Nanobody substitutions against an EexN family lipoprotein

The target is an EexN family lipoprotein from Enterobacterales: MKKTIIISLAVFCGLLAGCDDKIHDVSYYKEHHEEAQKVSDKCKAGEITNDNCKNANEALYDLKRKEIMSQMLGRSNK

Our starting binder is a nanobody, numbered sequentially along its chain: QLQLVETGGGLVKPGGSLRLSCVVSGFISDDDDLAWVRQAPGKELEWVSSIEGDDGNTYYEDSVKGRFTISTDNAKNTLYLQMSSLKPEDTAVYYCARFRFQGGGRDSSHWGQGTQVTVSS

Co-folded model of the target and the binder:
């Protein structure tokens, strides 16, 4: 059962810095917002410094961008 | 009172460059995002680019990546958009906006009157 093994290996990855070696693209983080937030937090703490930082932050900003546009479409320029 | 004033628009040929400026009259907090949003005639608003106040991270709409650069000069309370390799599709009124993401915030976005950018042969 490959999905079950993957879940179990995620626990093992918590023991090794190697979990941060895989670079996920922006599309991945757009589908995994909770993981993107965890990666972003680690990047701010200096624990991650690779391209995952840029990619996770870009995916999280998709939520902010939608909020900006929702407010502007609701029209309130004074 | 918060005001945002955009300048720097104009007529430019395809492949040309422009730098837009936005002067923000009021305090800019590290919690503020600044953004450029544009609207072509008869089209809906389109987000272009943002810069976060706390980390300085920048973000771009896919069609402008590599061509546009957002930046700030905090000493002058000014937001910039450097536009290069301009295309006719970039023709729009460009607005600068201040947005603060906060749960429950209502007055979190303000935008200016806009500056017209026209890219035409």

The site is largely helical. Binder Asp33, Trp47, Ser50, Glu52 and Tyr59 surround target Tyr61, and the two acidic residues also pair with target Lys64. Farther along, the binder's framework and CDR3 loop meet target Ile68, Met69, Gln71 and Met72. All structures and outcomes here are computed predictions, untested by experiment. Each round modifies the working design, the best one so far.

1. If the starting design acquires Glu52→Phe + Asn57→Thr, which way does binding move? Sharply downward, the prediction says. In CDR2, binder Glu52 rests against target Tyr61 and forms a salt bridge with Lys64, while binder Asn57 only grazes the target's own Asn57. Phenylalanine cannot keep that charge pair, a plausible cause, though the variant has no reliable placement to inspect.

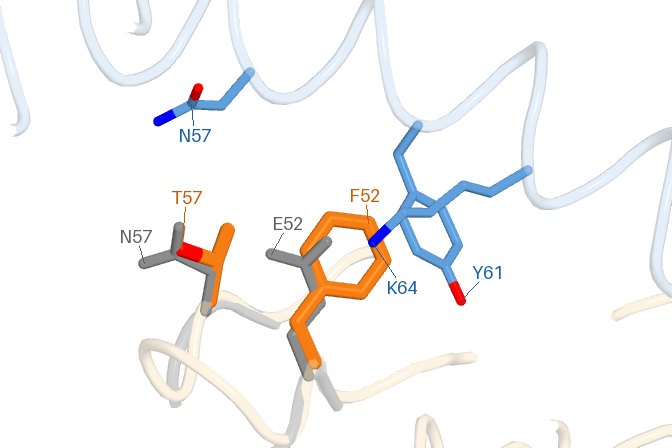
Glu52→Phe + Asn57→Thr is overlaid on the earlier pose near target Asn57, Tyr61 and Lys64, with old side chains gray, new ones orange and target residues blue. Only one of the repeated predictions is pictured each time, with dashes for its possible hydrogen bonds; the text counts only contacts that most of the models share.

2. How does Tyr59→Ile + Asp107→Glu fare against the working design? Far worse in the prediction, which leaves its position uncertain. Binder Tyr59, in CDR2, lies across target Asn57, Glu58 and Tyr61; Asp107, in CDR3, pairs with target Lys78. Glutamate preserves the charge, so suspicion falls mainly on losing the broad aromatic ring.

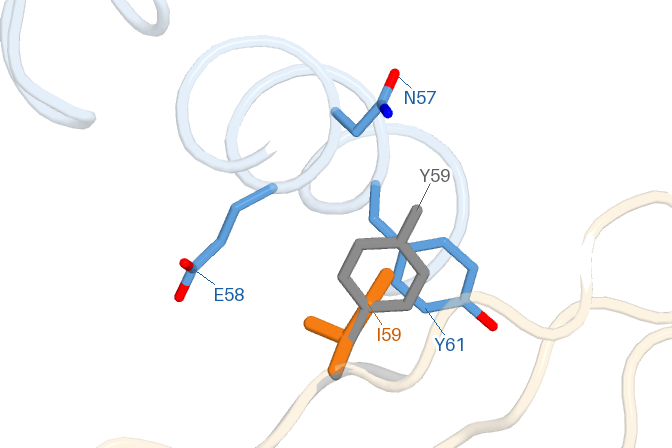
Tyr59→Ile is overlaid on the earlier pose beside target Asn57, Glu58 and Tyr61.

3. True or false: Asp30→Ser weakens binding? False; predicted binding barely shifts. Neither side chain at this CDR1 position keeps a lasting contact with the target, which probably explains why removing the charge matters so little. We keep Asp30.

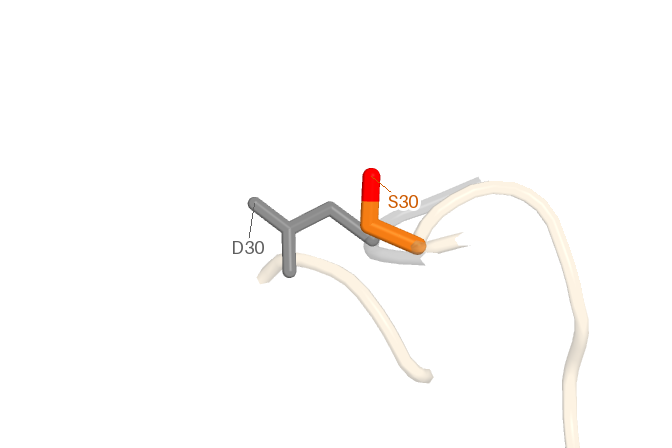
Asp30→Ser is shown with no target residue near enough to draw.

4. Suppose we make Asp107→Ala: where does binding go? Probably nowhere; the prediction stays flat. The salt bridge to target Lys78 disappears, and Ala107 makes a backbone hydrogen bond with target Gln71. Either the bridge contributes little or the new bond compensates. The working design is unchanged.

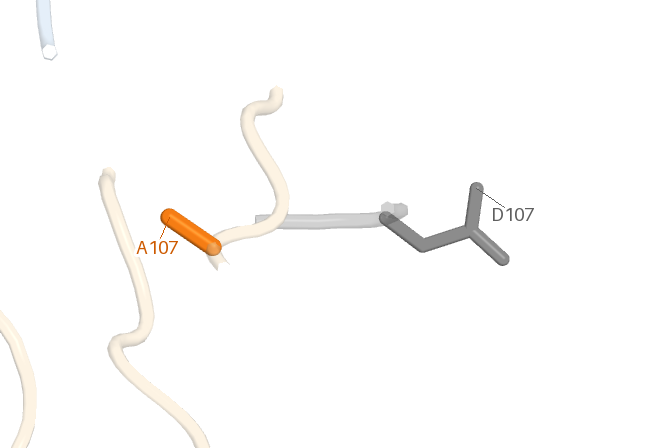
Asp107→Ala is shown with the old binder overlaid on the new pose and no target residue near enough to draw.

5. Can you say briefly how Asp33→Ile + Ser50→Phe + Tyr59→Leu fares? It is predicted to bind far worse. Binder Asp33, in CDR1, and Ser50, in CDR2, both hydrogen-bond to target Tyr61, and Asp33 also pairs with target Lys64. Their hydrophobic replacements can make none of these bonds, and Tyr59's ring goes too. With combined changes and no dependable structure, we cannot divide the blame.

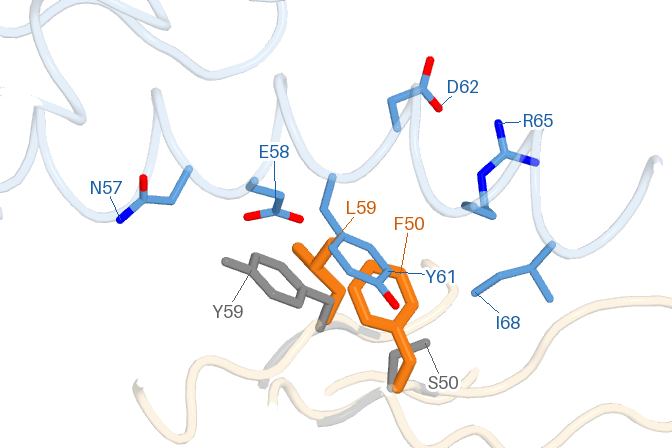
Ser50→Phe + Tyr59→Leu is overlaid on the earlier pose near target Glu58, Tyr61 and Ile68.

6. Is it true that Tyr59→Thr + Asp107→Leu makes a weaker binder? True, much weaker in the prediction, with no clear binding position. Since position 107 tolerates losing its charge in round 4, the likelier problem is threonine, too small to span target Asn57, Glu58 and Tyr61 as tyrosine does. Leucine could still contribute.

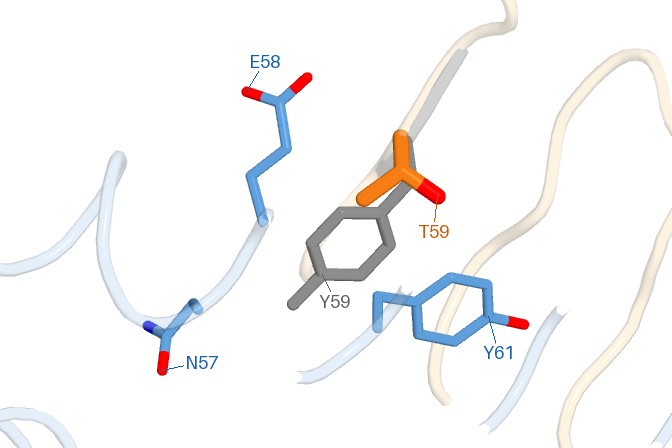
Tyr59→Thr is overlaid on the earlier pose beside target Asn57, Glu58 and Tyr61.

7. Which direction would binding take with Ser50→Asp + Tyr59→Gln? A steep fall is predicted. Both original residues touch target Tyr61. Aspartate may bury a charge where a neutral hydroxyl fits, while glutamine lacks tyrosine's wide packing face. Either could matter, but the modelled complex is too uncertain to tell.

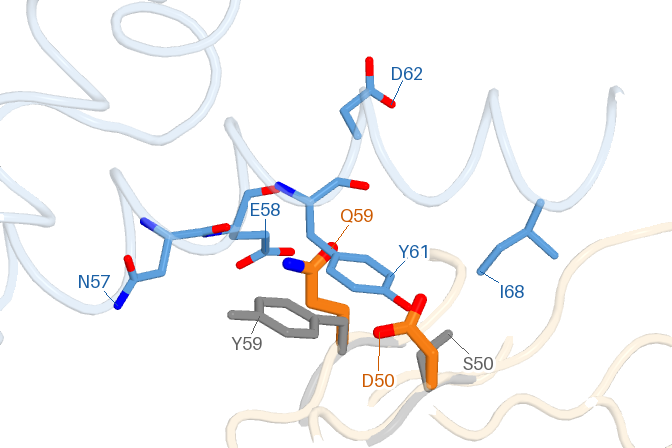
Ser50→Asp + Tyr59→Gln is overlaid on the earlier pose near target Glu58, Tyr61 and Asp62.

8. How does Asp33→Ile + Glu52→Phe + Ala97→Met compare with the working design? Its computed binding is far worse, and it finds no convincing placement. Both acidic partners of target Lys64 are gone, plausibly leaving that positive charge uncompensated. Binder Ala97, at the base of CDR3, only brushes target Met72, and we cannot separate the effect of enlarging it.

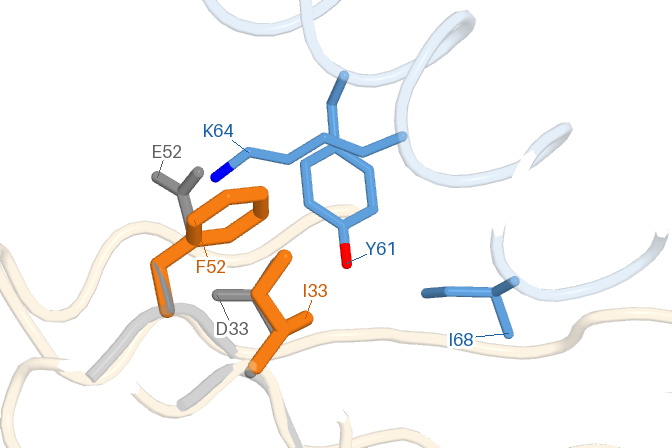
Asp33→Ile + Glu52→Phe is overlaid on the earlier pose near target Tyr61, Lys64 and Ile68.

9. True or false: Ser109→Val weakens binding? False; predicted binding strengthens. In CDR3, serine touches and hydrogen-bonds to target Gln71. Valine gives up the bond but keeps the packing and also reaches target Met72. Nonpolar contact with methionine seems worth more here than the hydroxyl, and Val109 enters the working design.

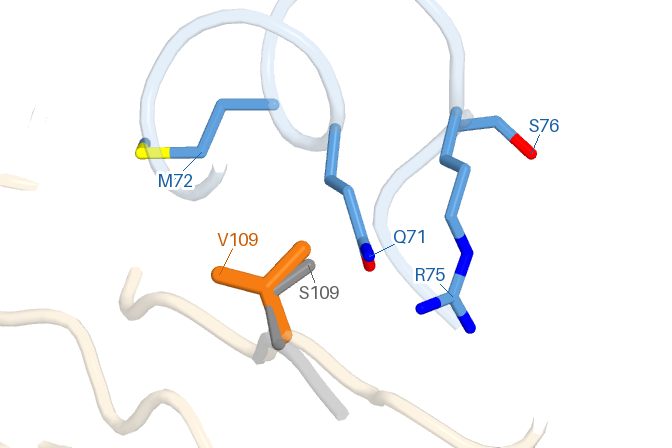
Ser109→Val is shown beside target Gln71, Met72, Arg75 and Ser76.

10. If we now add Tyr59→Trp + His110→Asn, where does binding move? Far downward, by prediction, and the new contacts cannot be trusted. Binder His110, in CDR3, has no persistent target partner, which points toward position 59. Tryptophan is aromatic, but its larger ring system may not fit where tyrosine meets target Asn57, Glu58 and Tyr61.

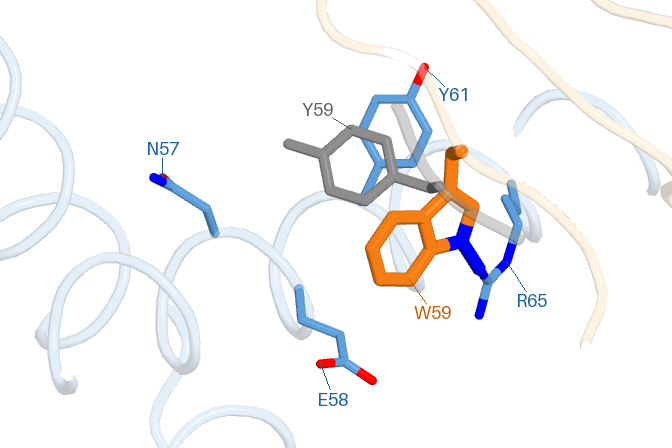
Tyr59→Trp is shown beside target Asn57, Glu58, Tyr61 and Arg65.

11. How does Phe99→Leu fare? Worse, as modelled. This CDR3 phenylalanine covers target Glu67 and Ile68, whereas leucine retains only Ile68. Elsewhere, binder Tyr95 gains contact with target Met72, and binder Val109 with target Ile68, but these apparently cannot make up for the smaller side chain. We keep Phe99.

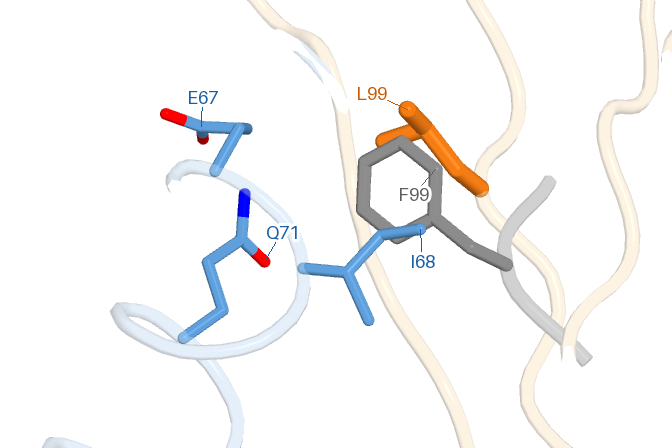
Phe99→Leu is shown beside target Glu67, Ile68 and Gln71.

12. True or false: Gly53→Leu + Asp107→His + Val109→Ile gives a weaker binder? False; it is predicted to be much stronger. In the working design, binder Asp107 now sits near target Glu67, a like charge. Histidine removes that pairing, leans on target Ile68 and makes a backbone hydrogen bond with Gln71. Binder Ile109 keeps valine's contacts and extends to target Ile68. Position 53, in CDR2, has no lasting contact before or after. Less repulsion and fuller packing are reasonable explanations, though no substitution is isolated. All three carry forward.

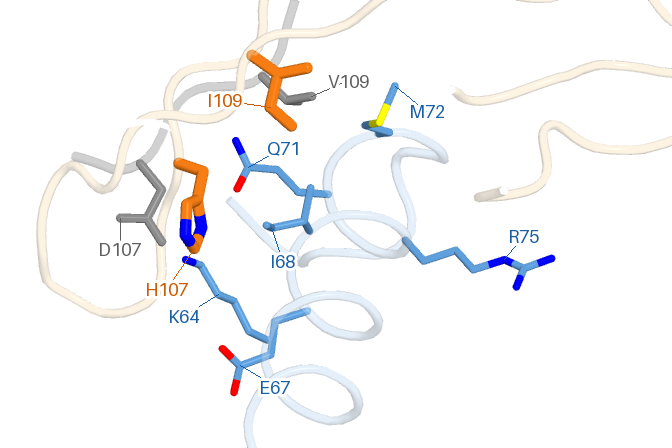
Asp107→His + Val109→Ile is shown near target Glu67, Ile68, Gln71 and Met72.

13. Imagine adding Tyr59→Leu + Ile109→Leu: which way does binding go? The prediction drops steeply, with no settled binding position. Leucine at 59 removes the ring beside target Tyr61; at 109, it moves the branch of a side chain fitted against target Ile68, Gln71 and Met72. Earlier rounds make position 59 the stronger suspect, without clearing 109.

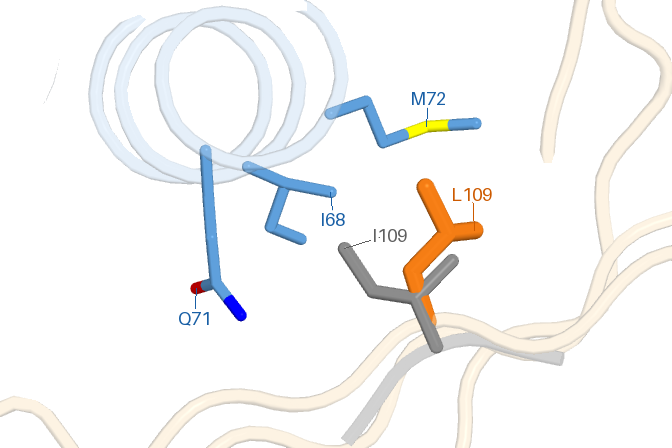
Ile109→Leu is overlaid on the earlier pose beside target Ile68, Gln71 and Met72.

14. How would you describe Phe99→Trp + His107→Trp relative to the working design? It fares better in predicted binding. Binder Phe99 currently touches target Ile68 and Met72; tryptophan keeps both and adds Arg65 and Met69. Binder Trp107 preserves histidine's contacts and adds packing against target Lys64. The larger rings probably cover more of the helix, where even lysine and arginine offer nonpolar stems. We adopt the pair without knowing each one's share.

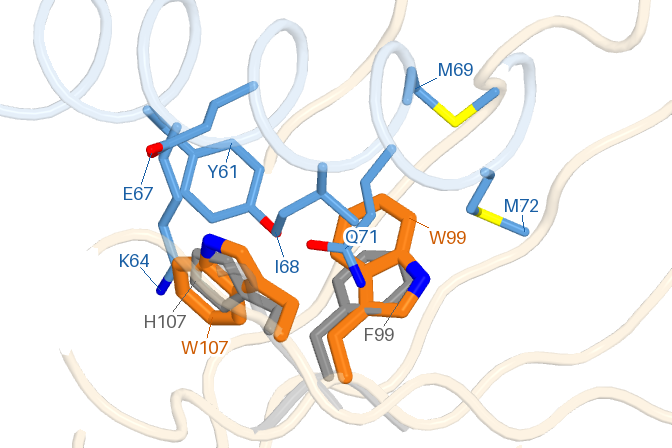
Phe99→Trp + His107→Trp is shown near target Lys64, Ile68, Met69, Gln71 and Met72.

15. Is it true that Ser50→Met weakens binding? True, and the predicted loss is large. Methionine touches target Tyr61 and Lys64 but loses serine's hydrogen bond, and the binder shifts. Binder Asp33 loses its hydrogen bond and packing with Tyr61, and Glu52 loses its packing there too. Binder Leu45 gains contact with target Leu73, and Trp47 gains packing with target Ile68 and a hydrogen bond to Tyr61, evidently without compensating. The longer side chain appears to pry apart the arrangement around Tyr61.

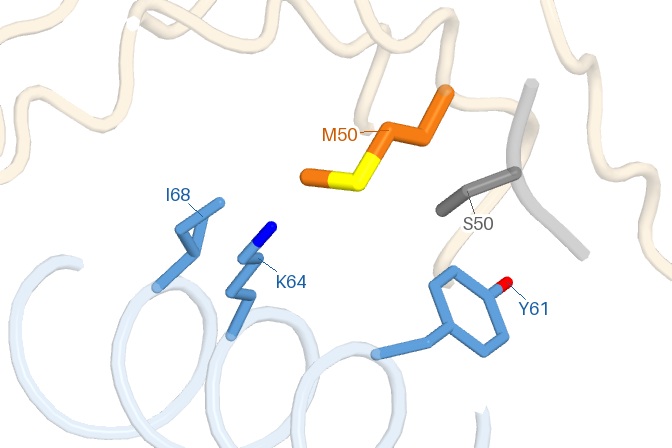
Ser50→Met is shown beside target Tyr61, Lys64 and Ile68.

16. Where would Trp99→Pro + Phe101→Tyr + Trp107→Ala take binding? Far downward, according to the prediction. Binder Pro99 keeps only target Ile68, and Ala107 scarcely reaches target Gln71. Tyr101, also in CDR3, meets target Lys64 and Ile68 where phenylalanine currently has no stable contact, while binder Tyr59 loses target Asn57. Removing both large rings probably outweighs the gain, and proline may also distort the loop.

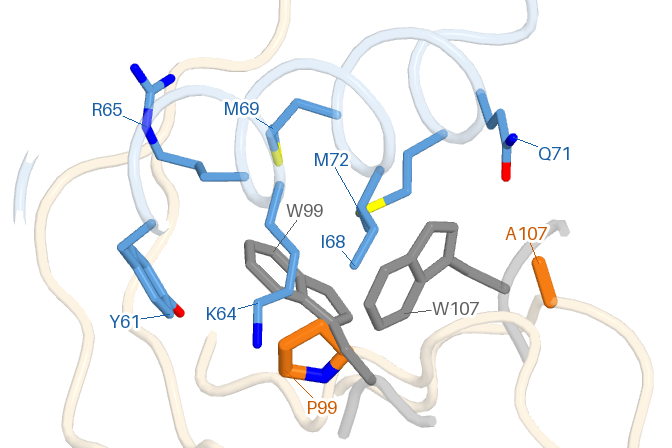
Trp99→Pro + Trp107→Ala is shown near target Lys64, Arg65, Ile68, Met69, Gln71 and Met72.

17. How does Glu52→Phe fare alone? Far worse in predicted binding, with no credible placement. Glutamate both rests on target Tyr61 and pairs with target Lys64. This substitution is sufficient for a loss like those in rounds 1 and 8, although the cause could be the missing charge, the added bulk or both.

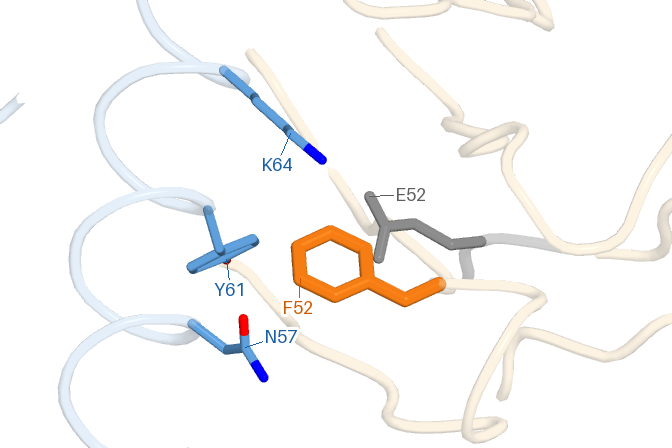
Glu52→Phe is overlaid on the earlier pose near target Asn57, Tyr61 and Lys64.

The best design overall comes from round 14 and is predicted to bind far better than the start. It carries Gly53→Leu + Phe99→Trp + Asp107→Trp + Ser109→Ile: QLQLVETGGGLVKPGGSLRLSCVVSGFISDDDDLAWVRQAPGKELEWVSSIELDDGNTYYEDSVKGRFTISTDNAKNTLYLQMSSLKPEDTAVYYCARWRFQGGGRWSIHWGQGTQVTVSS

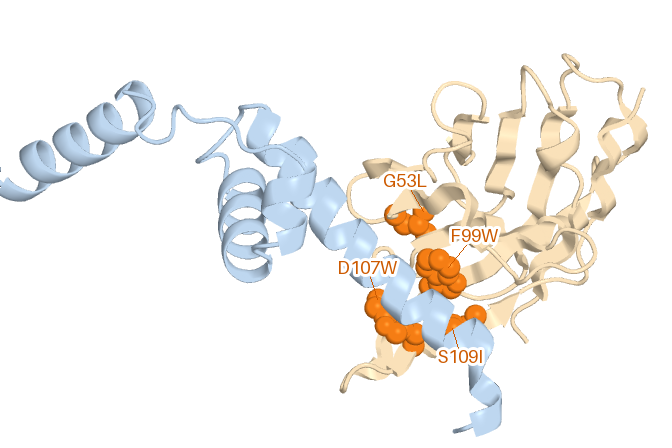
The final complex shows the target in pale blue, the binder in pale orange and side chains that differ from the start as orange spheres.

What, then, does this target want? Around target Tyr61 and Lys64, the predictions favor a precise polar fit: acidic binder residues at 33 and 52, a small hydrogen-bonding serine at 50, and tyrosine at 59. The evidence is most direct for 50 and 52, since 33 and 59 change only alongside other positions.

Around target Ile68, Met69 and Met72, they favor generous hydrophobic coverage from CDR3: tryptophans at 99 and 107 and a branched isoleucine at 109. Framework Val37, Leu45, Trp47 and Trp111 add packing, though no round varies them. The predictions argue against bulk at 50, phenylalanine at 52, replacing Tyr59 and shrinking 99.